# Editing a nanobody against ribosomal silencing factor RsfS

The target is RsfS, a bacterial protein that keeps the two ribosomal subunits from joining. The site considered here spans a stretch of β-sheet and the neighboring helices and loops.

Target sequence: MTEDVARGDHTLAVSRMLAQRAAELLLEKKCEDVKILDVHGLTSATSFFVIATADSERKAEAAYEHVVEELKHEDERPLHVEGGESLHWVLIDYFDVVVHVFMPDERRFYDLESLWADAPVTEVEPPPDA

Starting nanobody sequence: EVQLVESGGGLVQAGGSLRLSCAASGFLFFLLPFGWYRQAPGKQRVVVASINAVDKTNYPDSVKGRFTISRDNAKNTVYLQMNSLKPEDTAVYYCAKIINVNGDADHWGQGTQVTVSS

Structure prediction before any mutation:
Amino acid sequence: MTEDVARGDHTLAVSRMLAQRAAELLLEKKCEDVKILDVHGLTSATSFFVIATADSERKAEAAYEHVVEELKHEDERPLHVEGGESLHWVLIDYFDVVVHVFMPDERRFYDLESLWADAPVTEVEPPPDA
Amino acid sequence: EVQLVESGGGLVQAGGSLRLSCAASGFLFFLLPFGWYRQAPGKQRVVVASINAVDKTNYPDSVKGRFTISRDNAKNTVYLQMNSLKPEDTAVYYCAKIINVNGDADHWGQGTQVTVSS
Repeated sequence: MTEDVARGDHTLAVSRMLAQRAAELLLEKKCEDVKILDVHGLTSATSFFVIATADSERKAEAAYEHVVEELKHEDERPLHVEGGESLHWVLIDYFDVVVHVFMPDERRFYDLESLWADAPVTEVEPPPDA
Repeated sequence: EVQLVESGGGLVQAGGSLRLSCAASGFLFFLLPFGWYRQAPGKQRVVVASINAVDKTNYPDSVKGRFTISRDNAKNTVYLQMNSLKPEDTAVYYCAKIINVNGDADHWGQGTQVTVSS
């Protein structure tokens, strides 16, 4: 019996850990208002959104690159990255987890939190001596 | 990448209706905001409708009440319903993926011609 499991096919618990890890990496680069939205059961597209604000293009670039590089060391590679040239909305697709790095105006414009208002939300805080 | 293909344009009598479709490809279509723009001969391209991921819409006064933008996330399609058409609505209509609060777009369809005769 052959079983071809697509890369990024995780249990919900593993996906939650990946979302938490991505959120922590964004905080390391001083992104603000970092949240995890649990959208499993609300959409079939993914299980978690990780949403963060970067207040400059430089910070957005540093943050998304940090997430991609550190998760690569943990054997997690994105299916694709969108928005890496403009840096106003960077989307990193890890299949069961989608990471969103927004500049402030874009976060307010796209308003993903209102779209998923029924999703359980975790607000991720920096470690005590960040 | 997102690819956009418009259809549904054509010739219509004044007072008539037309429905434009914009088939989109791309991951996570349901999160993306879109707009319909038009360009009349010799004029600049202008927005005639926009819709975001939570179905908030905006229209200029020139088409408000006559045009309705909508989306169908199951079909990855954005629509423009145009009613009470006037000769002044004659233009090439484009759909586009909006990328910021200023309404800039990074992906455009090829355009579809709408001609409204008297």

On the target, the strands contribute residues such as F49, E82, W89 and L91, the helices E106, F109 and Y110, and the loops A45, H88 and W116. Numbering is sequential along each chain and follows no antibody scheme.

All structures here, and all verdicts on whether an edit helps or harms binding, are computed rather than measured. Each variant is made from and compared with the reference, the best design so far.

## N100→V

Q: In short, what is the expected effect of N100→V on binding?

A: It is expected to diminish binding. In the reference, binder N100 in CDR3 rests against target E106. With valine, the nanobody cannot be placed reliably. A polar amide may suit this acidic neighbor better than a branched hydrocarbon does.

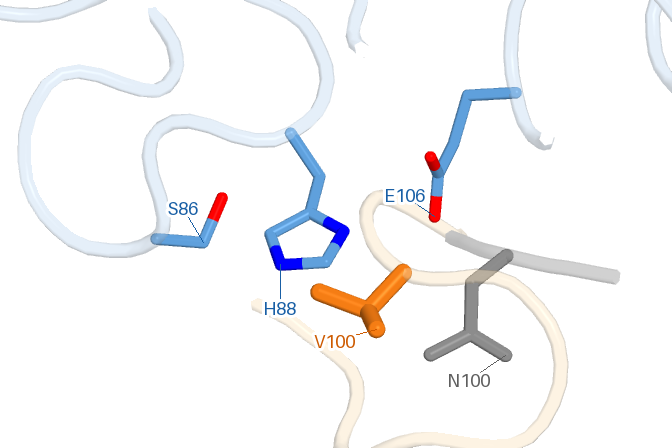
N100→V is shown with the old side chain in gray, the new one in orange, and target S86, H88 and E106 in blue. The close-ups each come from a single predicted structure, whose polar contacts are dashed; the text counts only contacts that most of the models share.

## F30→Q

Q: With F30→Q, is binding to the target tightened or loosened?

A: Loosened, by the look of the prediction. Binder F30 in CDR1 nestles against target A45, F49 and W116, while the glutamine variant has no dependable modelled position. A polar amide is probably a poor substitute for a ring on this hydrophobic patch.

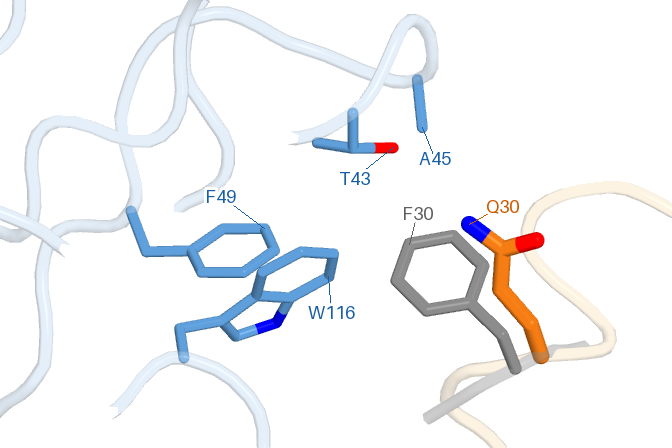
F30→Q is shown with target T43, A45, F49 and W116.

## F30→R

Q: Does binding get worse or better with the F30→R variant?

A: Worse, the prediction suggests. No trustworthy complex emerges to show what replaces the ring's contacts with target A45, F49 and W116. Arginine is large, but its charge presumably fits badly among these nonpolar groups.

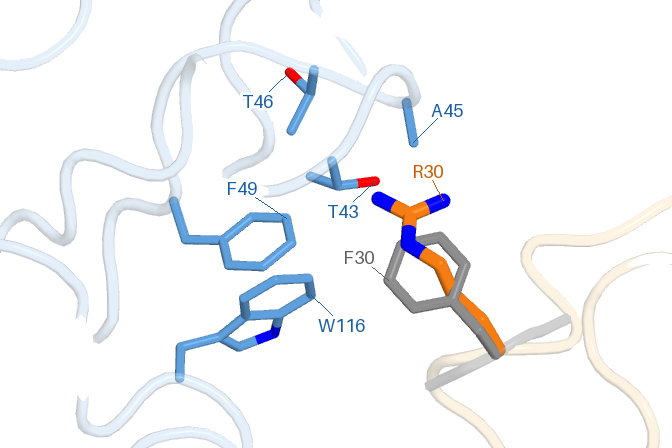
F30→R is overlaid on the earlier design's pose, with target T43, A45, T46, F49 and W116.

## L32→G

Q: True or false: the L32→G variant would outperform the reference in binding the target.

A: False, it is predicted to underperform. Binder L32 in CDR1 only grazes target W89, yet with glycine the binding arrangement becomes uncertain. So light a contact hardly explains the result; glycine may make the loop too flexible.

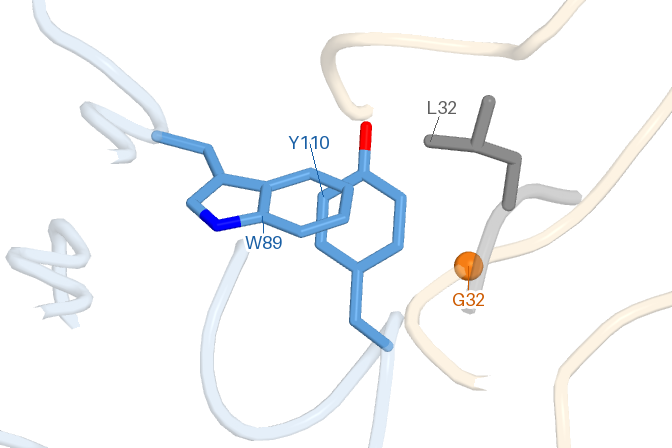
L32→G is shown with target W89 and Y110.

## I99→Y

Q: True or false: the I99→Y variant binds less tightly than the reference does.

A: False; it is predicted to bind more tightly and becomes the reference. Binder I99 in CDR3 just brushes target Y110, whereas tyrosine lies against target S86 and H88. Binder D106 gains contact and a hydrogen bond with target S86, and binder H107 a hydrogen bond with target E82, although binder F30 loses its contact with target F49. Broader engagement of CDR3 may account for the gain.

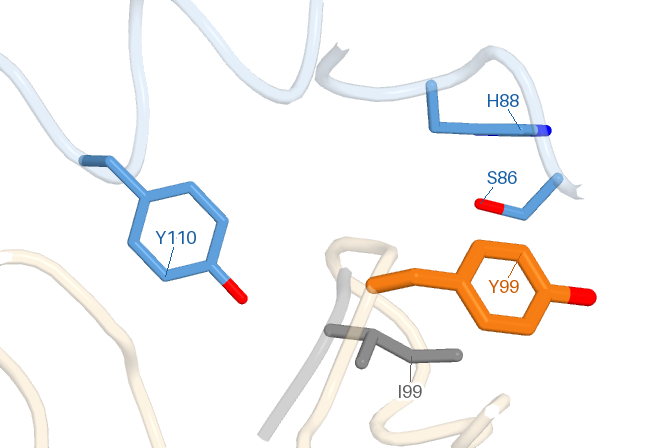
I99→Y is shown with target S86, H88 and Y110.

## V101→A

Q: Is binding preserved, improved or reduced following V101→A?

A: Greatly reduced, as computed. Binder V101 in CDR3 sits against target D105, E106 and F109, with a backbone hydrogen bond to E106. Alanine leaves the nanobody without a convincing placement, perhaps because a methyl group cannot cover this helical surface.

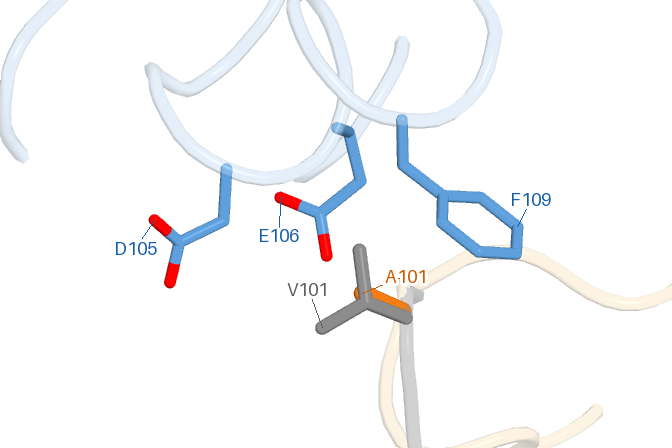
V101→A is overlaid on the earlier design's pose, with target D105, E106 and F109.

## L28→Q

Q: Briefly, what effect on binding is expected from L28→Q?

A: It is expected to diminish binding sharply. Binder L28 in CDR1 meets D93 and V98 on the target's sheet, and no reliable complex is found with glutamine. The side chains are similar in size, which points to leucine's hydrophobic character as the useful feature.

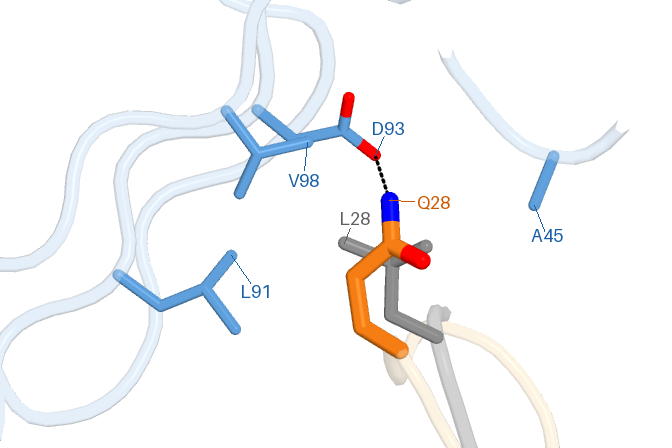
L28→Q is shown with target A45, L91, D93 and V98.

## N100→S

Q: Does N100→S tighten or loosen binding to the target?

A: It loosens it, going by the prediction. In the current reference, binder N100 leans on target H88 and makes a backbone hydrogen bond to target Y110. Serine keeps that bond but loses the H88 contact, probably through its shorter reach. Binder F27 gains a contact with target L91, which apparently does not compensate.

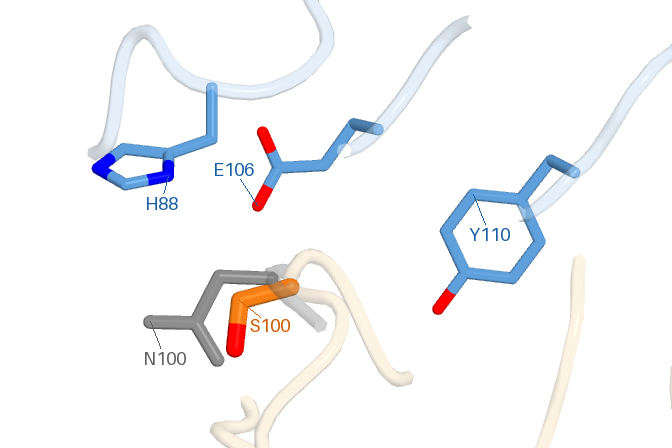
N100→S is shown with target H88, E106 and Y110.

## P33→S

Q: Is binding better or worse with the P33→S variant?

A: Much worse, according to the prediction. Binder P33 in CDR1 fits against the rings of target W89 and Y110, while the serine variant cannot be positioned with confidence. Proline offers a nonpolar ring and a restrained backbone, and losing either could matter.

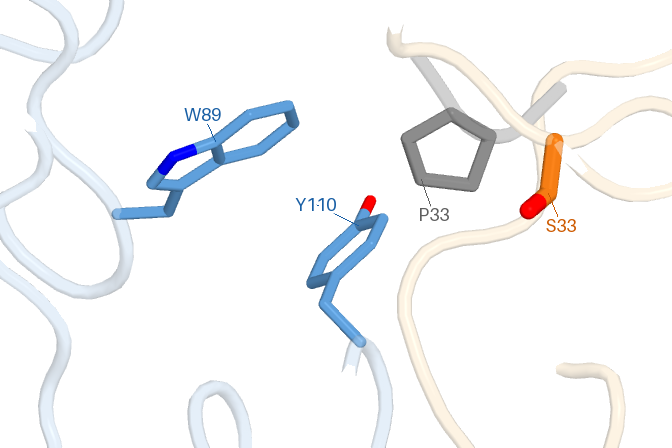
P33→S is shown with target W89 and Y110.

## P33→W

Q: True or false: the P33→W variant would beat the reference at binding the target.

A: False, it is predicted to fall far short. Tryptophan might seem a natural partner for target W89 and Y110, which proline touches, but it yields no credible arrangement. Its bulk may exceed the space available.

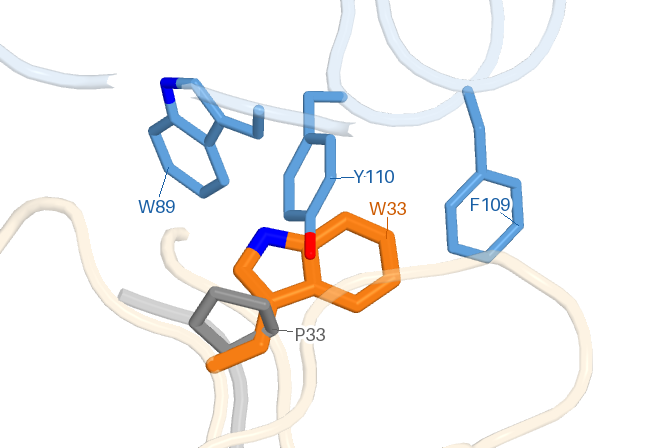
P33→W is shown with target W89, F109 and Y110.

## P33→L

Q: True or false: the P33→L variant holds the target less tightly than the reference does.

A: True, its computed binding is much weaker. Leucine also leaves the complex unresolved, with no clear replacement for the contacts to target W89 and Y110. Since polar, aromatic and aliphatic substitutes all fare badly, proline's compact shape or backbone restraint is probably what counts.

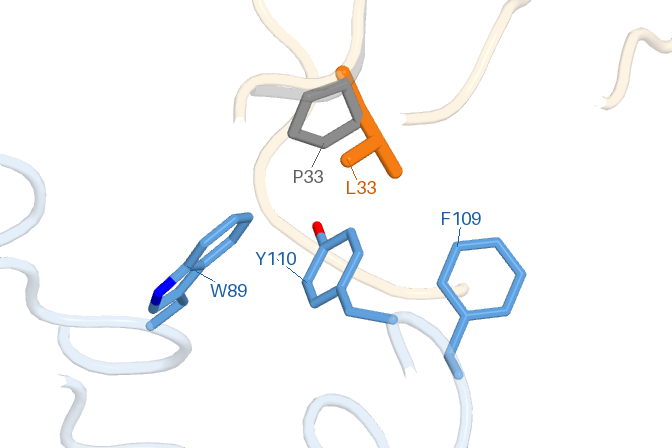
P33→L is shown with target W89, F109 and Y110.

## K97→H

Q: Following K97→H, is binding preserved, improved or reduced?

A: Predicted binding is strongly reduced. Binder K97 in CDR3 lies alongside target E82 and forms a salt bridge with it. With histidine, no placement is dependable. Being shorter and mostly uncharged at neutral pH, it is unlikely to sustain that pairing.

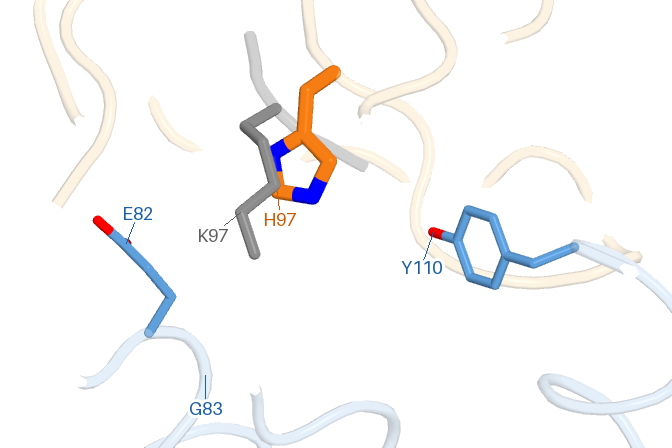
K97→H is shown with target E82, G83 and Y110.

## L31→V

Q: How is L31→V expected to affect binding?

A: It is expected to enhance binding, and the edit joins the reference. Binder L31 in CDR1 presses on target F49, whereas valine only skims target F49, W89, L91, H100 and L112. Binder F30 regains target F49 and binder L32 settles onto target W89, while binder F27 and L28 lose target H80 and D93, respectively. The smaller side chain may let its neighbors seat better.

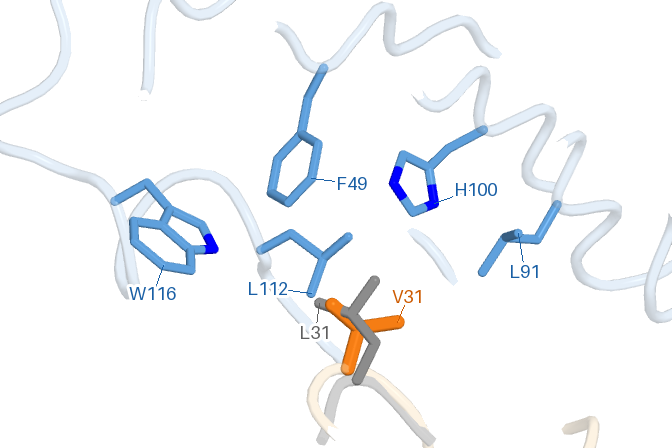
L31→V is shown with target F49, L91, H100, L112 and W116.

## Y99→S

Q: With Y99→S, is the hold on the target tightened or loosened?

A: Tightened, as modelled, so serine replaces tyrosine in the reference. The ring's contacts with target S86 and H88 give way to glancing ones with those residues and target W89. Binder L32 gains a contact with target E82, while binder D106 loses its hydrogen bond to target S86. The ring thus seems dispensable, and both gains at this position may reflect how the surrounding loops settle.

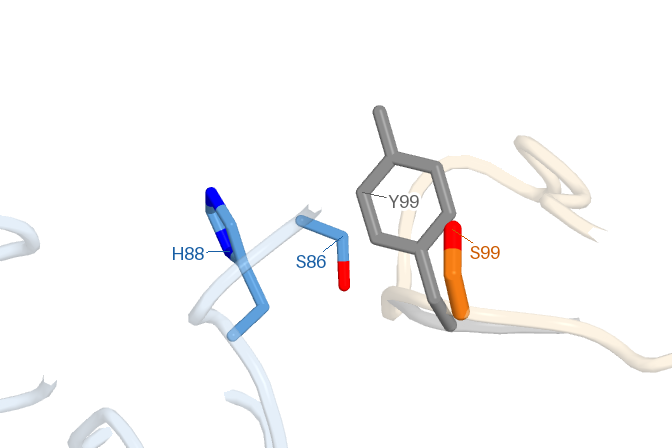
Y99→S is shown with target S86 and H88.

## V54→A

Q: Does the V54→A variant bind the target worse or better?

A: Better, by prediction, and it becomes the reference. Binder V54 in CDR2 rests on target L115, which alanine scarcely reaches. Nothing is gained elsewhere, so the contacts do not explain the improvement.

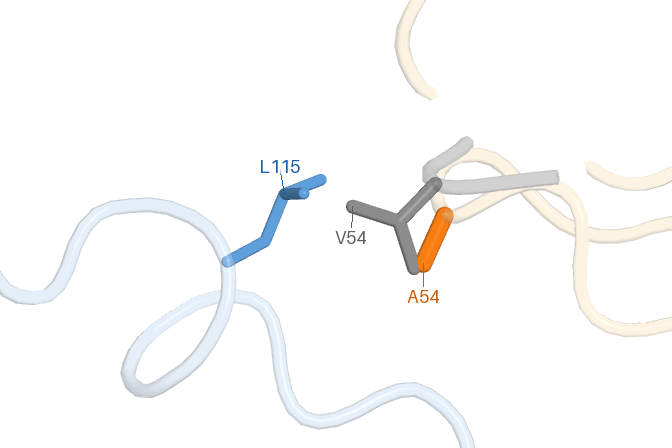
V54→A is shown with target L115.

## F27→R

Q: True or false: the F27→R variant would surpass the reference in binding.

A: False, it is expected to do worse. Binder F27 in CDR1 lies against target E82. Arginine instead meets target D93 and F95, forming a salt bridge with D93 and hydrogen bonds to the backbone of target A45 and F95. Binder L28 and V31 pick up target D93 and F49, respectively, but binder L32 loses target E82 and W89. Those losses, and the cost of stripping water from arginine, may outweigh the new bonds.

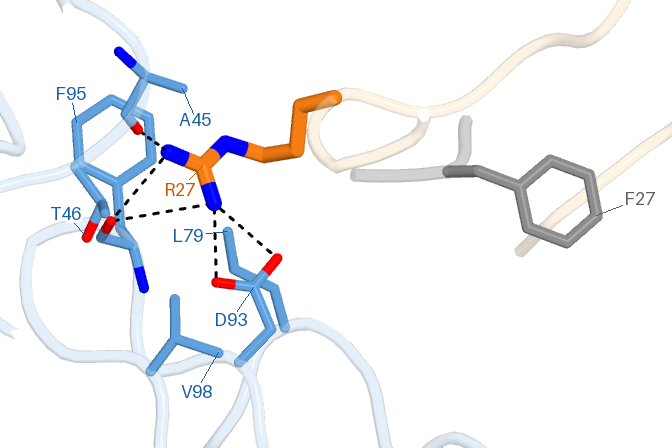
F27→R is shown with the old binder overlaid on the new pose, beside target A45, T46, L79, D93, F95 and V98.

## F30→G

Q: True or false: the F30→G variant binds more weakly than the reference.

A: True, and the predicted loss is large. The ring's contacts with target A45, F49 and W116 disappear, leaving glycine in faint contact with target L115. Binder L32 also loses target E82. Together with the glutamine and arginine results, this suggests that the patch needs a large nonpolar side chain.

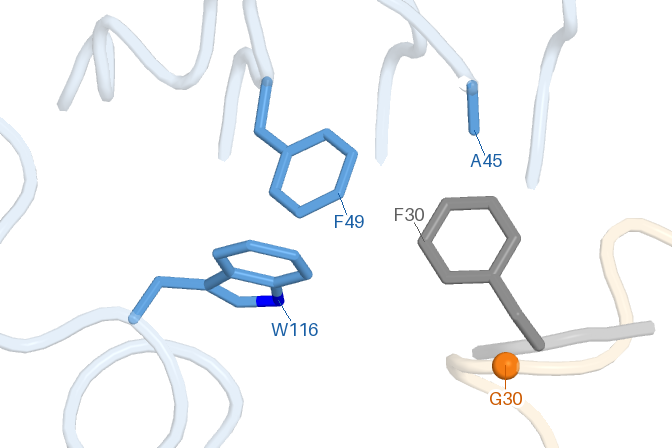
F30→G is shown with target A45, F49 and W116.

## The final design: L31→V/V54→A/I99→S

The best design carries L31→V/V54→A/I99→S, with position 99 reaching serine by way of tyrosine. It is predicted to bind far better than the starting nanobody, and its interface is modelled with confidence.

Final sequence: EVQLVESGGGLVQAGGSLRLSCAASGFLFFVLPFGWYRQAPGKQRVVVASINAADKTNYPDSVKGRFTISRDNAKNTVYLQMNSLKPEDTAVYYCAKISNVNGDADHWGQGTQVTVSS

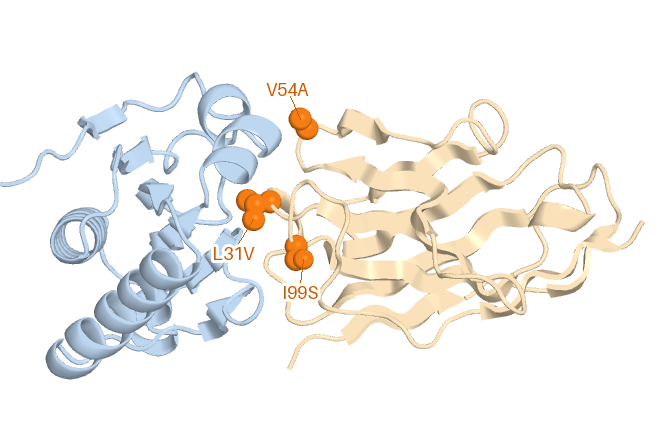
The whole final complex is shown with the target in pale blue, the binder in pale orange, and the side chains that differ from the start as orange spheres.

## What RsfS wants from a binder

The predictions favor a hydrophobic CDR1. Binder F30 supplies an aromatic ring for target A45, F49 and W116, binder L28 an aliphatic chain for target L91 and V98, and binder P33 a compact, rigid ring for target W89 and Y110. Binder F27 and L32 are also worth keeping, with both meeting target E82 and the leucine reaching target W89.

In CDR3, they favor the positive charge of binder K97 opposite target E82, which also hydrogen-bonds to binder H107. Binder N100 offers a suitable amide beside target H88, and binder V101 a branched nonpolar group against target D105, E106 and F109. At binder positions 31, 54 and 99, smaller side chains that touch the target only lightly are preferred.

The changes to avoid, on these predictions, are putting polar or charged groups at binder positions 27, 28 and 30, placing glycine at 30 or 32, replacing P33, swapping N100 for valine or serine, shrinking V101, and giving up the charge of K97.